A minibinder for the sulfurtransferase subunit TusC

The target is the sulfurtransferase complex subunit TusC from Pseudomonadota.

Target sequence: MHLAFLLRHPPYSKQHAREGLEAALAAAAFGQEISLYFMGDGVLQLLPEQKAAQLAAKDTSKMLQALDMYDIENVYVDRTSLQARGIPEDALAIKCTAIDSKQIRHQLATAQQVFCF

Starting binder sequence: SLWEELKEKLKEKAEETDAEVEEDPDDPEMVVIYFDAEDPDAKEDYEDFVELIKEFGEENGLSSDQKGSESKNGGNISLLISDDFVEKLIKKSN

Here is the predicted structure of the unmutated complex.
């Protein structure tokens, strides 16, 4: 079973960002196969700790670092969203695969369920 | 286009509810509707949006396929408009 999590909100909208990562970690802890998609302002969650601290995103940063422990390997980020915000792919806090918006939409269409945050 | 017409109808429907229609700032084909699970009308409103999208598709000879979700920890319910459906709406209106 493949569950997709679409994360579209910045870390300073704490309810959306934190809840999305918490839900993904919980699903992974129950043995679900998880894919994460950071898109739109959600790509701001991937900024390094120093910038994230100014955004009051300490909890989000810790959850991102926990993805490895939960064996979440399918982490994608929208290339267009990074480019629109001037964020280089090599400046992200965690390892992600940058893909195009159309490919994200296509992959989401094949997921068994999509959770949007 | 039919896609733009649907987006307008979704936004008009949202004015009658507490639902929030969010178009992705960098991709106008990515639209998500968010519902506050703490709102006692949220599930009914969600079903109303599903029916609106379905009826819009049927009026134009198309079947709709939406991806709905409910978060146990998030206090939200969301509805993603299927990429296949969006592409058909764009193609058919041109």
């Amino acid at each position: 079973m493949h569950l997709a999590f679409l994360l579209r909100h910045p870390p300073y909208s704490k309810q959306h960002a934190r809840e999305g990562l918490e839900a993904a970690l919980a699903a992974a802890a129950f043995g679900q196969e998880i894919s994460l998609y950071f898109m739109g302002d959600g790509v701001l969650q991937l900024l390094p700790e120093q910038k994230a601290a100014q955004l009051a995103a300490k909890d989000t940063s810790k959850m991102l670092q926990a993805l490895d422990m939960y064996d979440i390997e399918n982490v994608y980020v929208d290339r267009t969203s990074l480019q629109a915000r001037g964020i280089p792919e090599d400046a992200l806090a965690i390892k992600c695969t940058a893909i195009d918006s159309k490919q994200i939409r296509h992959q989401l269409a094949t997921a068994q369920q999509v959770f949007c945050f | 286009s039919l896609w733009e017409e649907l987006k307008e109808k979704l936004k008009e429907k949202a004015e009658e509810t507490d639902a929030e229609v969010e178009e992705d700032p960098d991709d106008p084909e990515m639209v998500v509707i968010y519902f506050d699970a703490e709102d006692p009308d949220a599930k009914e409103d969600y079903e109303d949006f599903v029916e609106l999208i379905k009826e819009f598709g049927e009026e134009n000879g198309l079947s709709s396929d939406q991806k709905g979700s409910e978060s146990k920890n998030g206090g939200n319910i969301s509805l993603l408009i299927s990429d296949d459906f969006v592409e058909k709406l764009i193609k058919k209106s041109n």

All structures and binding outcomes here are computed predictions, and none has been tested by experiment.

The first design changes D to E at binder position 27, and its predicted hold on the target is weaker. In the starting binder, this loop aspartate lies against the target's M39 and S101 and forms a salt bridge with its R105. Glutamate keeps only the S101 contact, and the binder's E22 and Y34 also lose their bonds to the target's R8. The charge is the same, so the extra methylene probably carries the carboxylate out of position. The starting binder remains the working design.

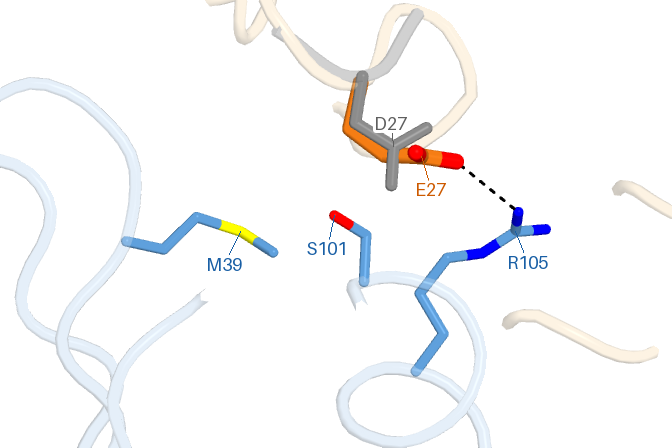
D to E at position 27 beside the target's M39, S101 and R105, with the old side chain in gray, the new one in orange and target residues in blue. The close-ups each come from a single predicted structure, whose polar contacts are dashed; the text follows the consensus of the predictions, so the two can differ.

Changing G to M at position 74 is predicted to enhance affinity over the working design. The loop glycine only grazes the target's Q15 and E19, whereas methionine settles against its F5, A23 and F115. A flexible, nonpolar side chain suits such a patch, and covering it likely explains the gain. The binder's D26 and D27 also acquire hydrogen bonds to the target's S81 and S101, respectively. This becomes the working design.

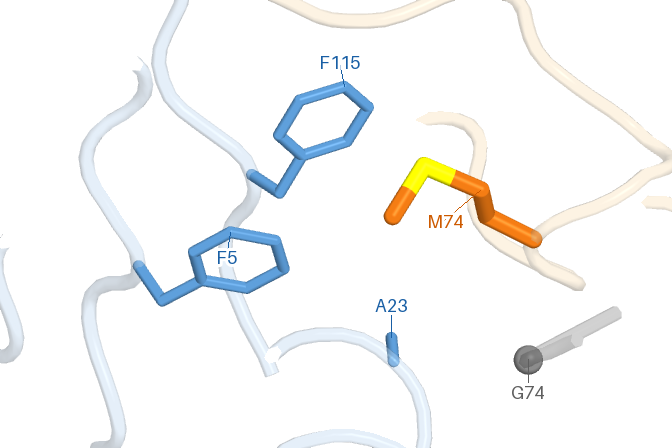
G to M at position 74 with the target's F5, A23 and F115, the old binder overlaid on the new pose.

The next design combines M to Y at position 30 with L to V at position 80, and its computed binding is far inferior to that of the working design. Tyrosine keeps the loop's contacts with the target's M39 and R105 but misses L6. On the fourth strand, valine touches the target's C116 in place of L108 and V114. A rigid ring and a shorter branch may both fit this nonpolar surface less well, though their effects cannot be separated. Neither change is kept.

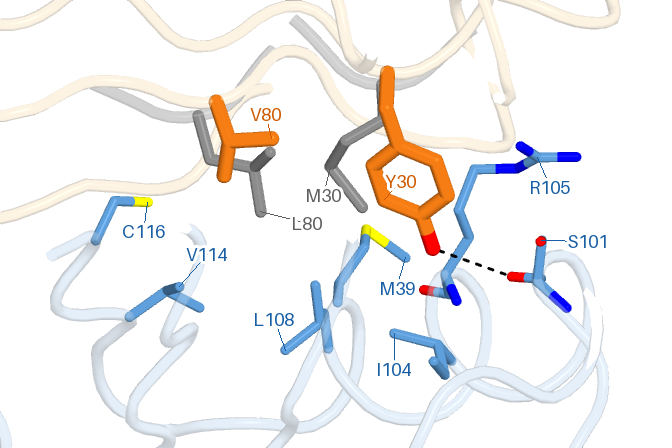
M to Y at position 30 and L to V at position 80, with target residues including M39, R105, L108, V114 and C116.

With K to G at position 67 and D to E at position 83, the binder is expected to bind much worse than the working design. K67, on the third strand, hydrogen-bonds to the backbone of the target's A109 and A111 and rests against A109 and V114. Glycine has no side chain to do either job. On the third helix, D83 forms a salt bridge with the target's R105, while glutamate finds no stable partner. Either loss could account for the decline, and the pair is dropped.

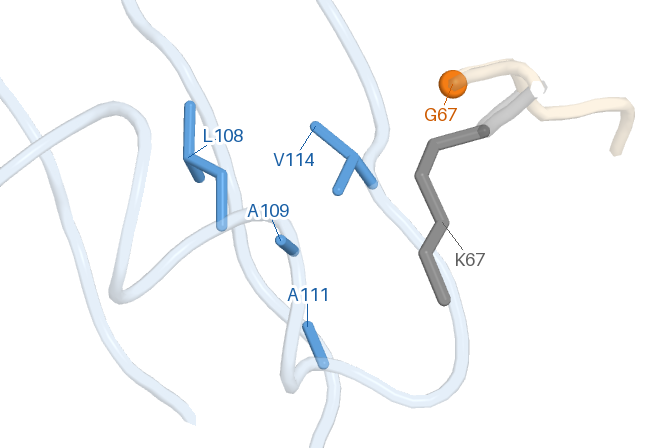
K to G at position 67 with the target's L108, A109, A111 and V114.

In the design with P to Q at position 25, the modelled hold on the target is about the same. The loop proline only brushes the target's G40 and R85, and glutamine just brushes R85, so little seems to depend on this side chain. The neighboring D26 and D27 lose their hydrogen bonds to the target's serines with no evident cost. The working design keeps its proline.

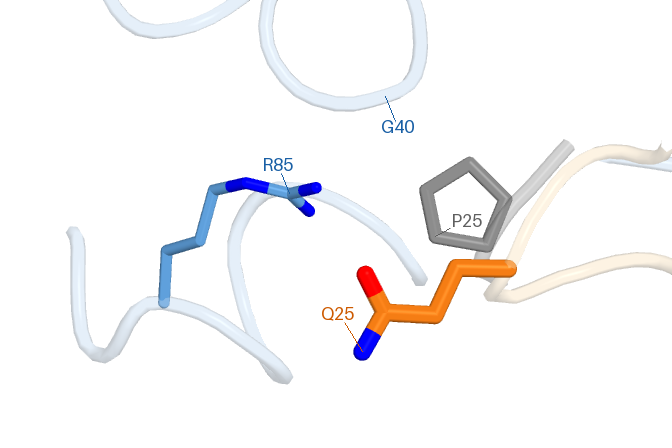
P to Q at position 25 near the target's G40 and R85.

Changing E to D at position 23 and Y to H at position 34 is predicted to reduce affinity sharply. Either acid at position 23 hardly reaches the target's R8. Y34, on the second strand, does much more, hydrogen-bonding to R8 and lying against the target's H9, C116 and F117. The smaller histidine retains only C116. The loss of tyrosine's ring surface and hydroxyl is the likelier cause, though it is not tested alone. Both changes are discarded.

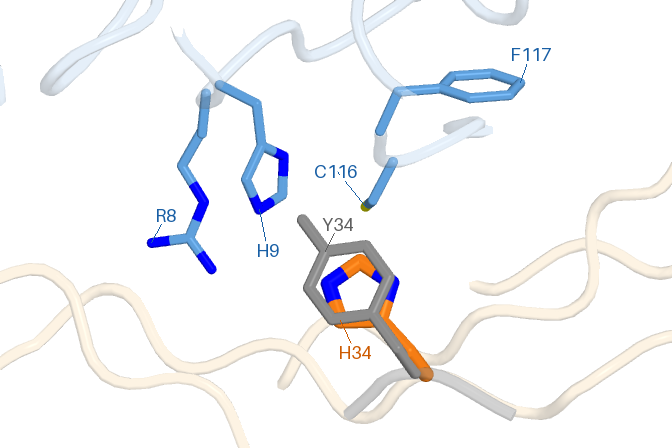
Y to H at position 34 with the target's R8, H9, C116 and F117.

A design with K to I at position 67 is set against the working design, and its computed binding is inferior. Isoleucine makes no lasting contact with the target, so the backbone hydrogen bonds at A109 and A111 go, along with the packing. Nonpolar bulk appears to be no substitute for a long side chain ending in a hydrogen-bond donor. Lysine stays.

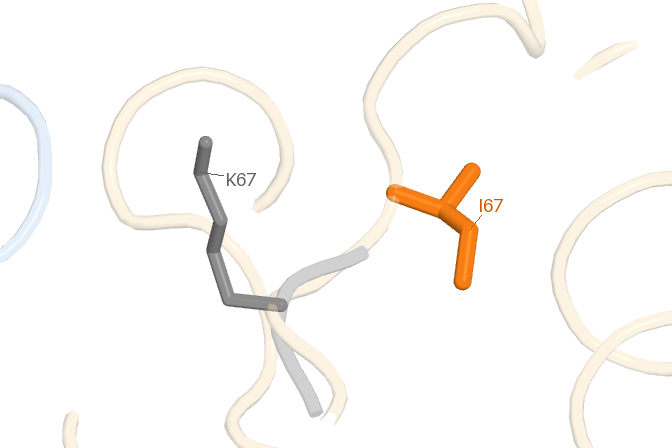
K to I at position 67, the old binder overlaid on the new pose, with no target residue near enough to draw.

With L to R at position 80, the binder is expected to bind far worse than the working design. Arginine still meets the target's L108 but exchanges V114 for C116, and the binder's K67 loses its grip on the target's A109. A large charged group is probably hard to accommodate among these nonpolar side chains. Leucine is retained.

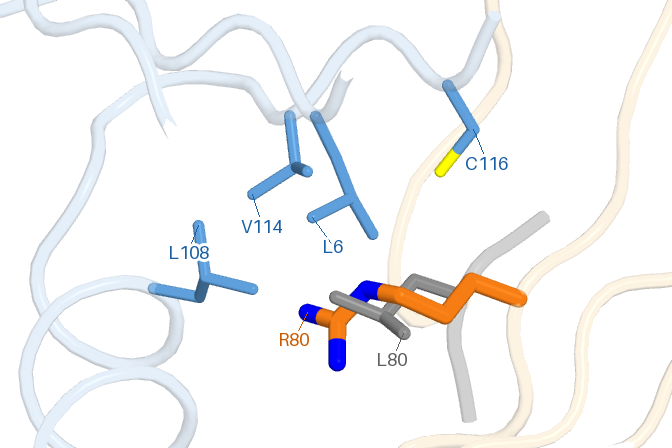
L to R at position 80 among the target's L6, L108, V114 and C116.

In the design with E to L at position 29 and I to P at position 81, the predicted hold is stronger. Leucine gives up the loop's salt bridge to the target's R105 but still leans on that side chain, which remains paired with the binder's D27 and D83. Position 81, on the fourth strand, has no persistent target contact before or after. Elsewhere, the binder's G68 gains a backbone hydrogen bond with the target's V114, while L80 slips off the target's L108. A small adjustment of the strands may be responsible, but the contacts do not show which change helps. Both enter the working design.

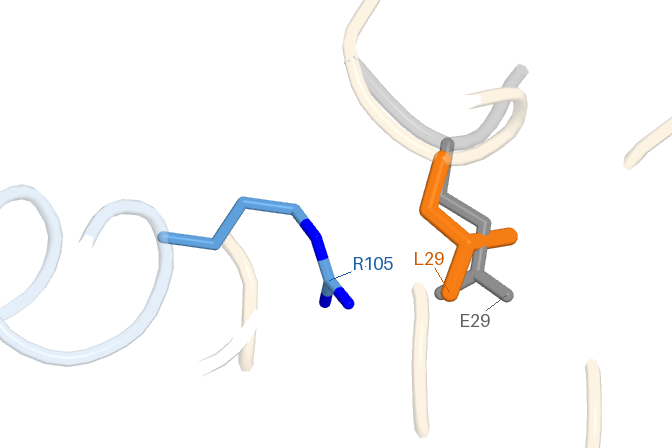
E to L at position 29 beside the target's R105.

Changing D to I at position 27 is predicted to reduce affinity greatly relative to this new working design. Isoleucine preserves the packing against the target's M39 and S101 but can form neither the hydrogen bond to S101 nor the salt bridge to R105. Taken with the glutamate result, this suggests that the site needs both a negative charge and aspartate's short reach. D27 stays.

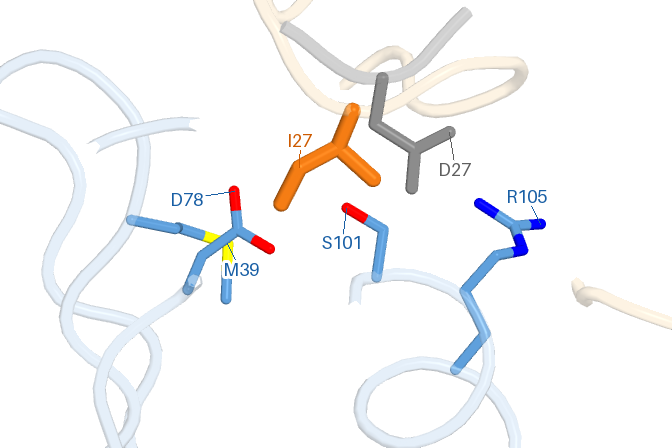
D to I at position 27 with the target's M39, D78, S101 and R105.

Another design pairs K to S at position 67 with N to S at position 76, and its modelled binding is far inferior. In the working design, N76 on the fourth strand lies against the target's F115 and F117 and hydrogen-bonds to the backbone of C116. Neither serine stays in touch with the target, and the binder's M74 leaves the target's F5 and A23. Serine can form hydrogen bonds but is probably too short to replace either residue. The pair is set aside.

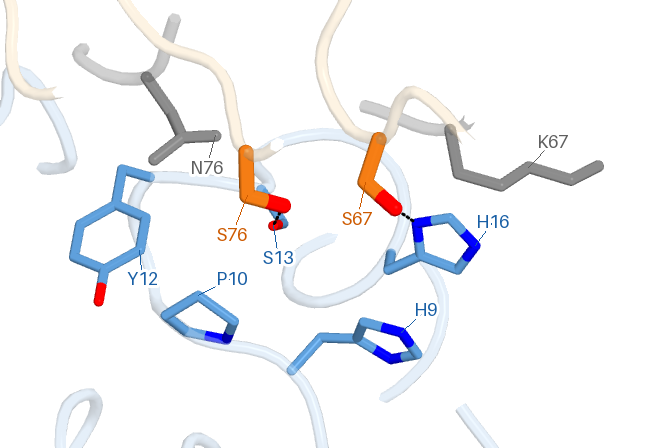
K to S at position 67 and N to S at position 76, the old binder overlaid on the new pose, with the target's H9, P10, Y12, S13 and H16.

With M to G at position 74, the binder is expected to bind worse than the working design. This reversal removes the contacts with the target's F5, A23 and F115, and the backbone bond between the binder's G68 and the target's V114 disappears too. It supports the view that methionine itself contributes, even with L29 and P81 present. M74 is kept.

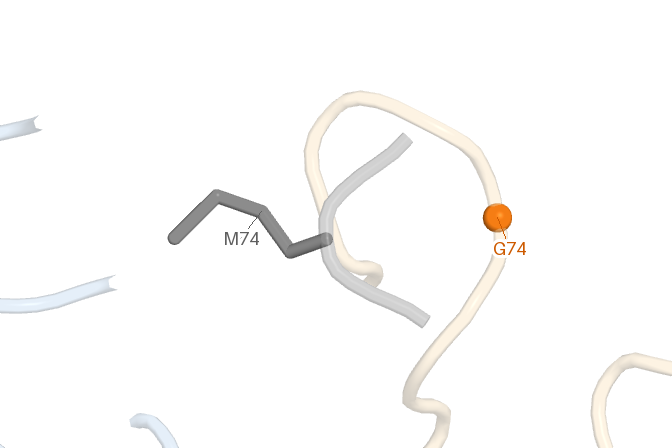
M to G at position 74, the old binder overlaid on the new pose, with no target residue within drawing range.

In the design with L to V at position 62 and N to S at position 76, the computed hold is weaker. Loop position 62 stays clear of the target with either residue. Serine at 76 touches the target's F117 this time but loses F115 and the bond to the C116 backbone. That again points to asparagine's longer reach, although an effect of valine within the binder cannot be excluded. Neither change is adopted.

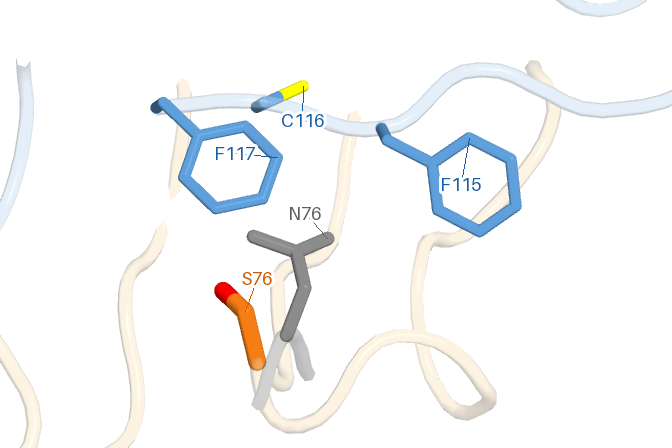
N to S at position 76 with the target's F115, C116 and F117.

Changing P to R at position 25 and G to F at position 68 is predicted to reduce affinity. Proline now rests on the target's G40, whereas arginine brings a positive charge close to the target's R85. Phenylalanine on the third strand finds no contact and forfeits glycine's backbone bond with the target's V114. Repulsion, disturbed strand pairing or both may be at work. The working design is unchanged.

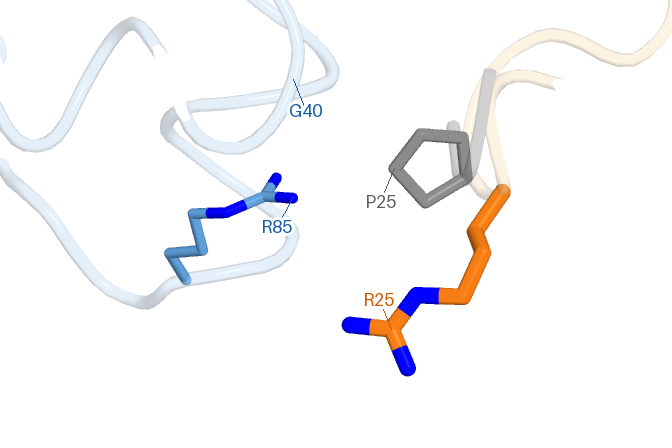
P to R at position 25 near the target's G40 and R85.

A design with S to Q at position 69 is compared with the working design, and its predicted binding is inferior. S69, on the third strand, pairs backbone to backbone with the target's V114 and sits against F115. Glutamine scarcely meets V114, and the binder's G68 and L80 lose their contacts with it as well. The larger side chain plausibly keeps the two strands from closing together. Serine remains.

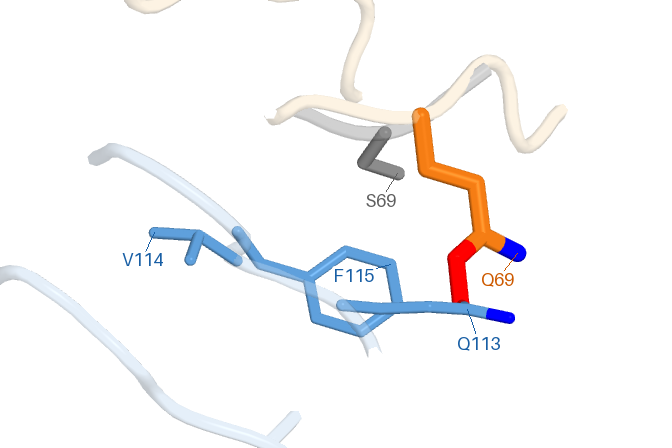
S to Q at position 69 beside the target's Q113, V114 and F115.

With G to Q at position 68 and D to Y at position 83, the binder is expected to bind much worse than the working design. Like phenylalanine, glutamine at 68 loses the backbone bond to the target's V114. Tyrosine at 83 still touches the target's R105 but cannot form a salt bridge, and the binder's D27 comes away from the target's S101. The blame cannot be divided between the changes, and neither is kept.

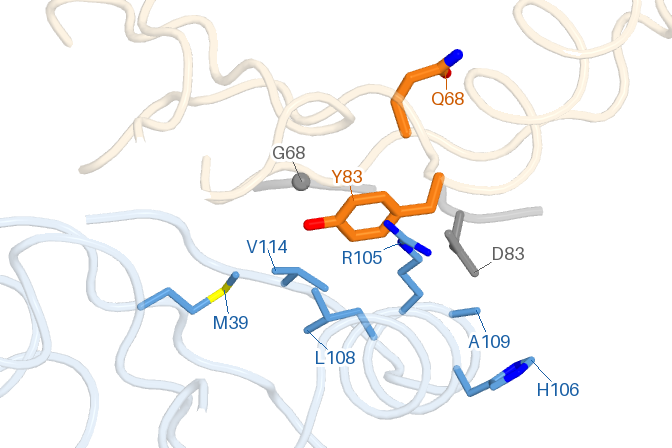
D to Y at position 83 and G to Q at position 68, with target residues including R105, A109 and V114.

The best design overall therefore carries G to M at position 74, E to L at position 29 and I to P at position 81. It is predicted to bind far better than the starting binder, and its interface is modelled with confidence.

Final binder sequence: SLWEELKEKLKEKAEETDAEVEEDPDDPLMVVIYFDAEDPDAKEDYEDFVELIKEFGEENGLSSDQKGSESKNMGNISLLPSDDFVEKLIKKSN

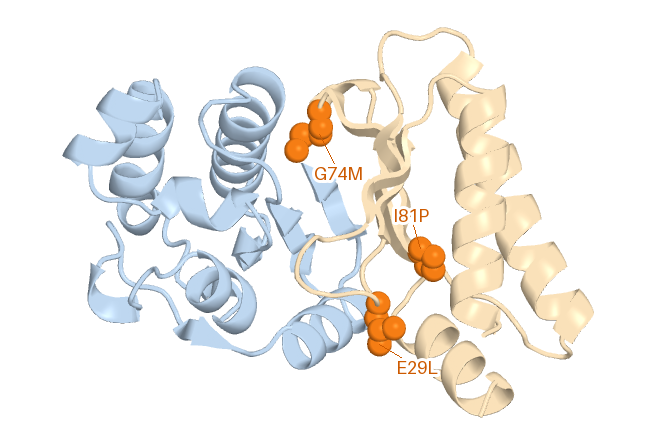
The final complex, with the target in pale blue, the binder in pale orange and the side chains that differ from the start as orange spheres.

The predictions favor a binder that fits closely along the target's strand from V114 to F117. Small residues at binder positions 68 and 69 allow backbone pairing, while N76 and S78 hydrogen-bond to the backbone of the target's C116. Beside them, a long donor, K67, reaches the backbone of the target's A109 and A111. Nonpolar surface is best covered by M74 on the target's F5, A23 and F115, by M30 on its L6 and M39, and by L80 on its V114. An aromatic Y34 spans the target's R8, H9 and F117.

Around this core, the models pair binder acids with target arginines: E22 and D24 with R8, D26 with R85, and D27, D83 and E87 with R105. Aspartate is preferred at 27 and probably at 83, while the acid at 29 can give way to leucine, at least alongside P81. The predictions argue against bulk at 69, arginine at 80, glycine at 74 and the loss of lysine at 67. On evidence from paired changes only, they also discourage large residues at 68, shorter ones at 34 and 76, and a positive charge at 25.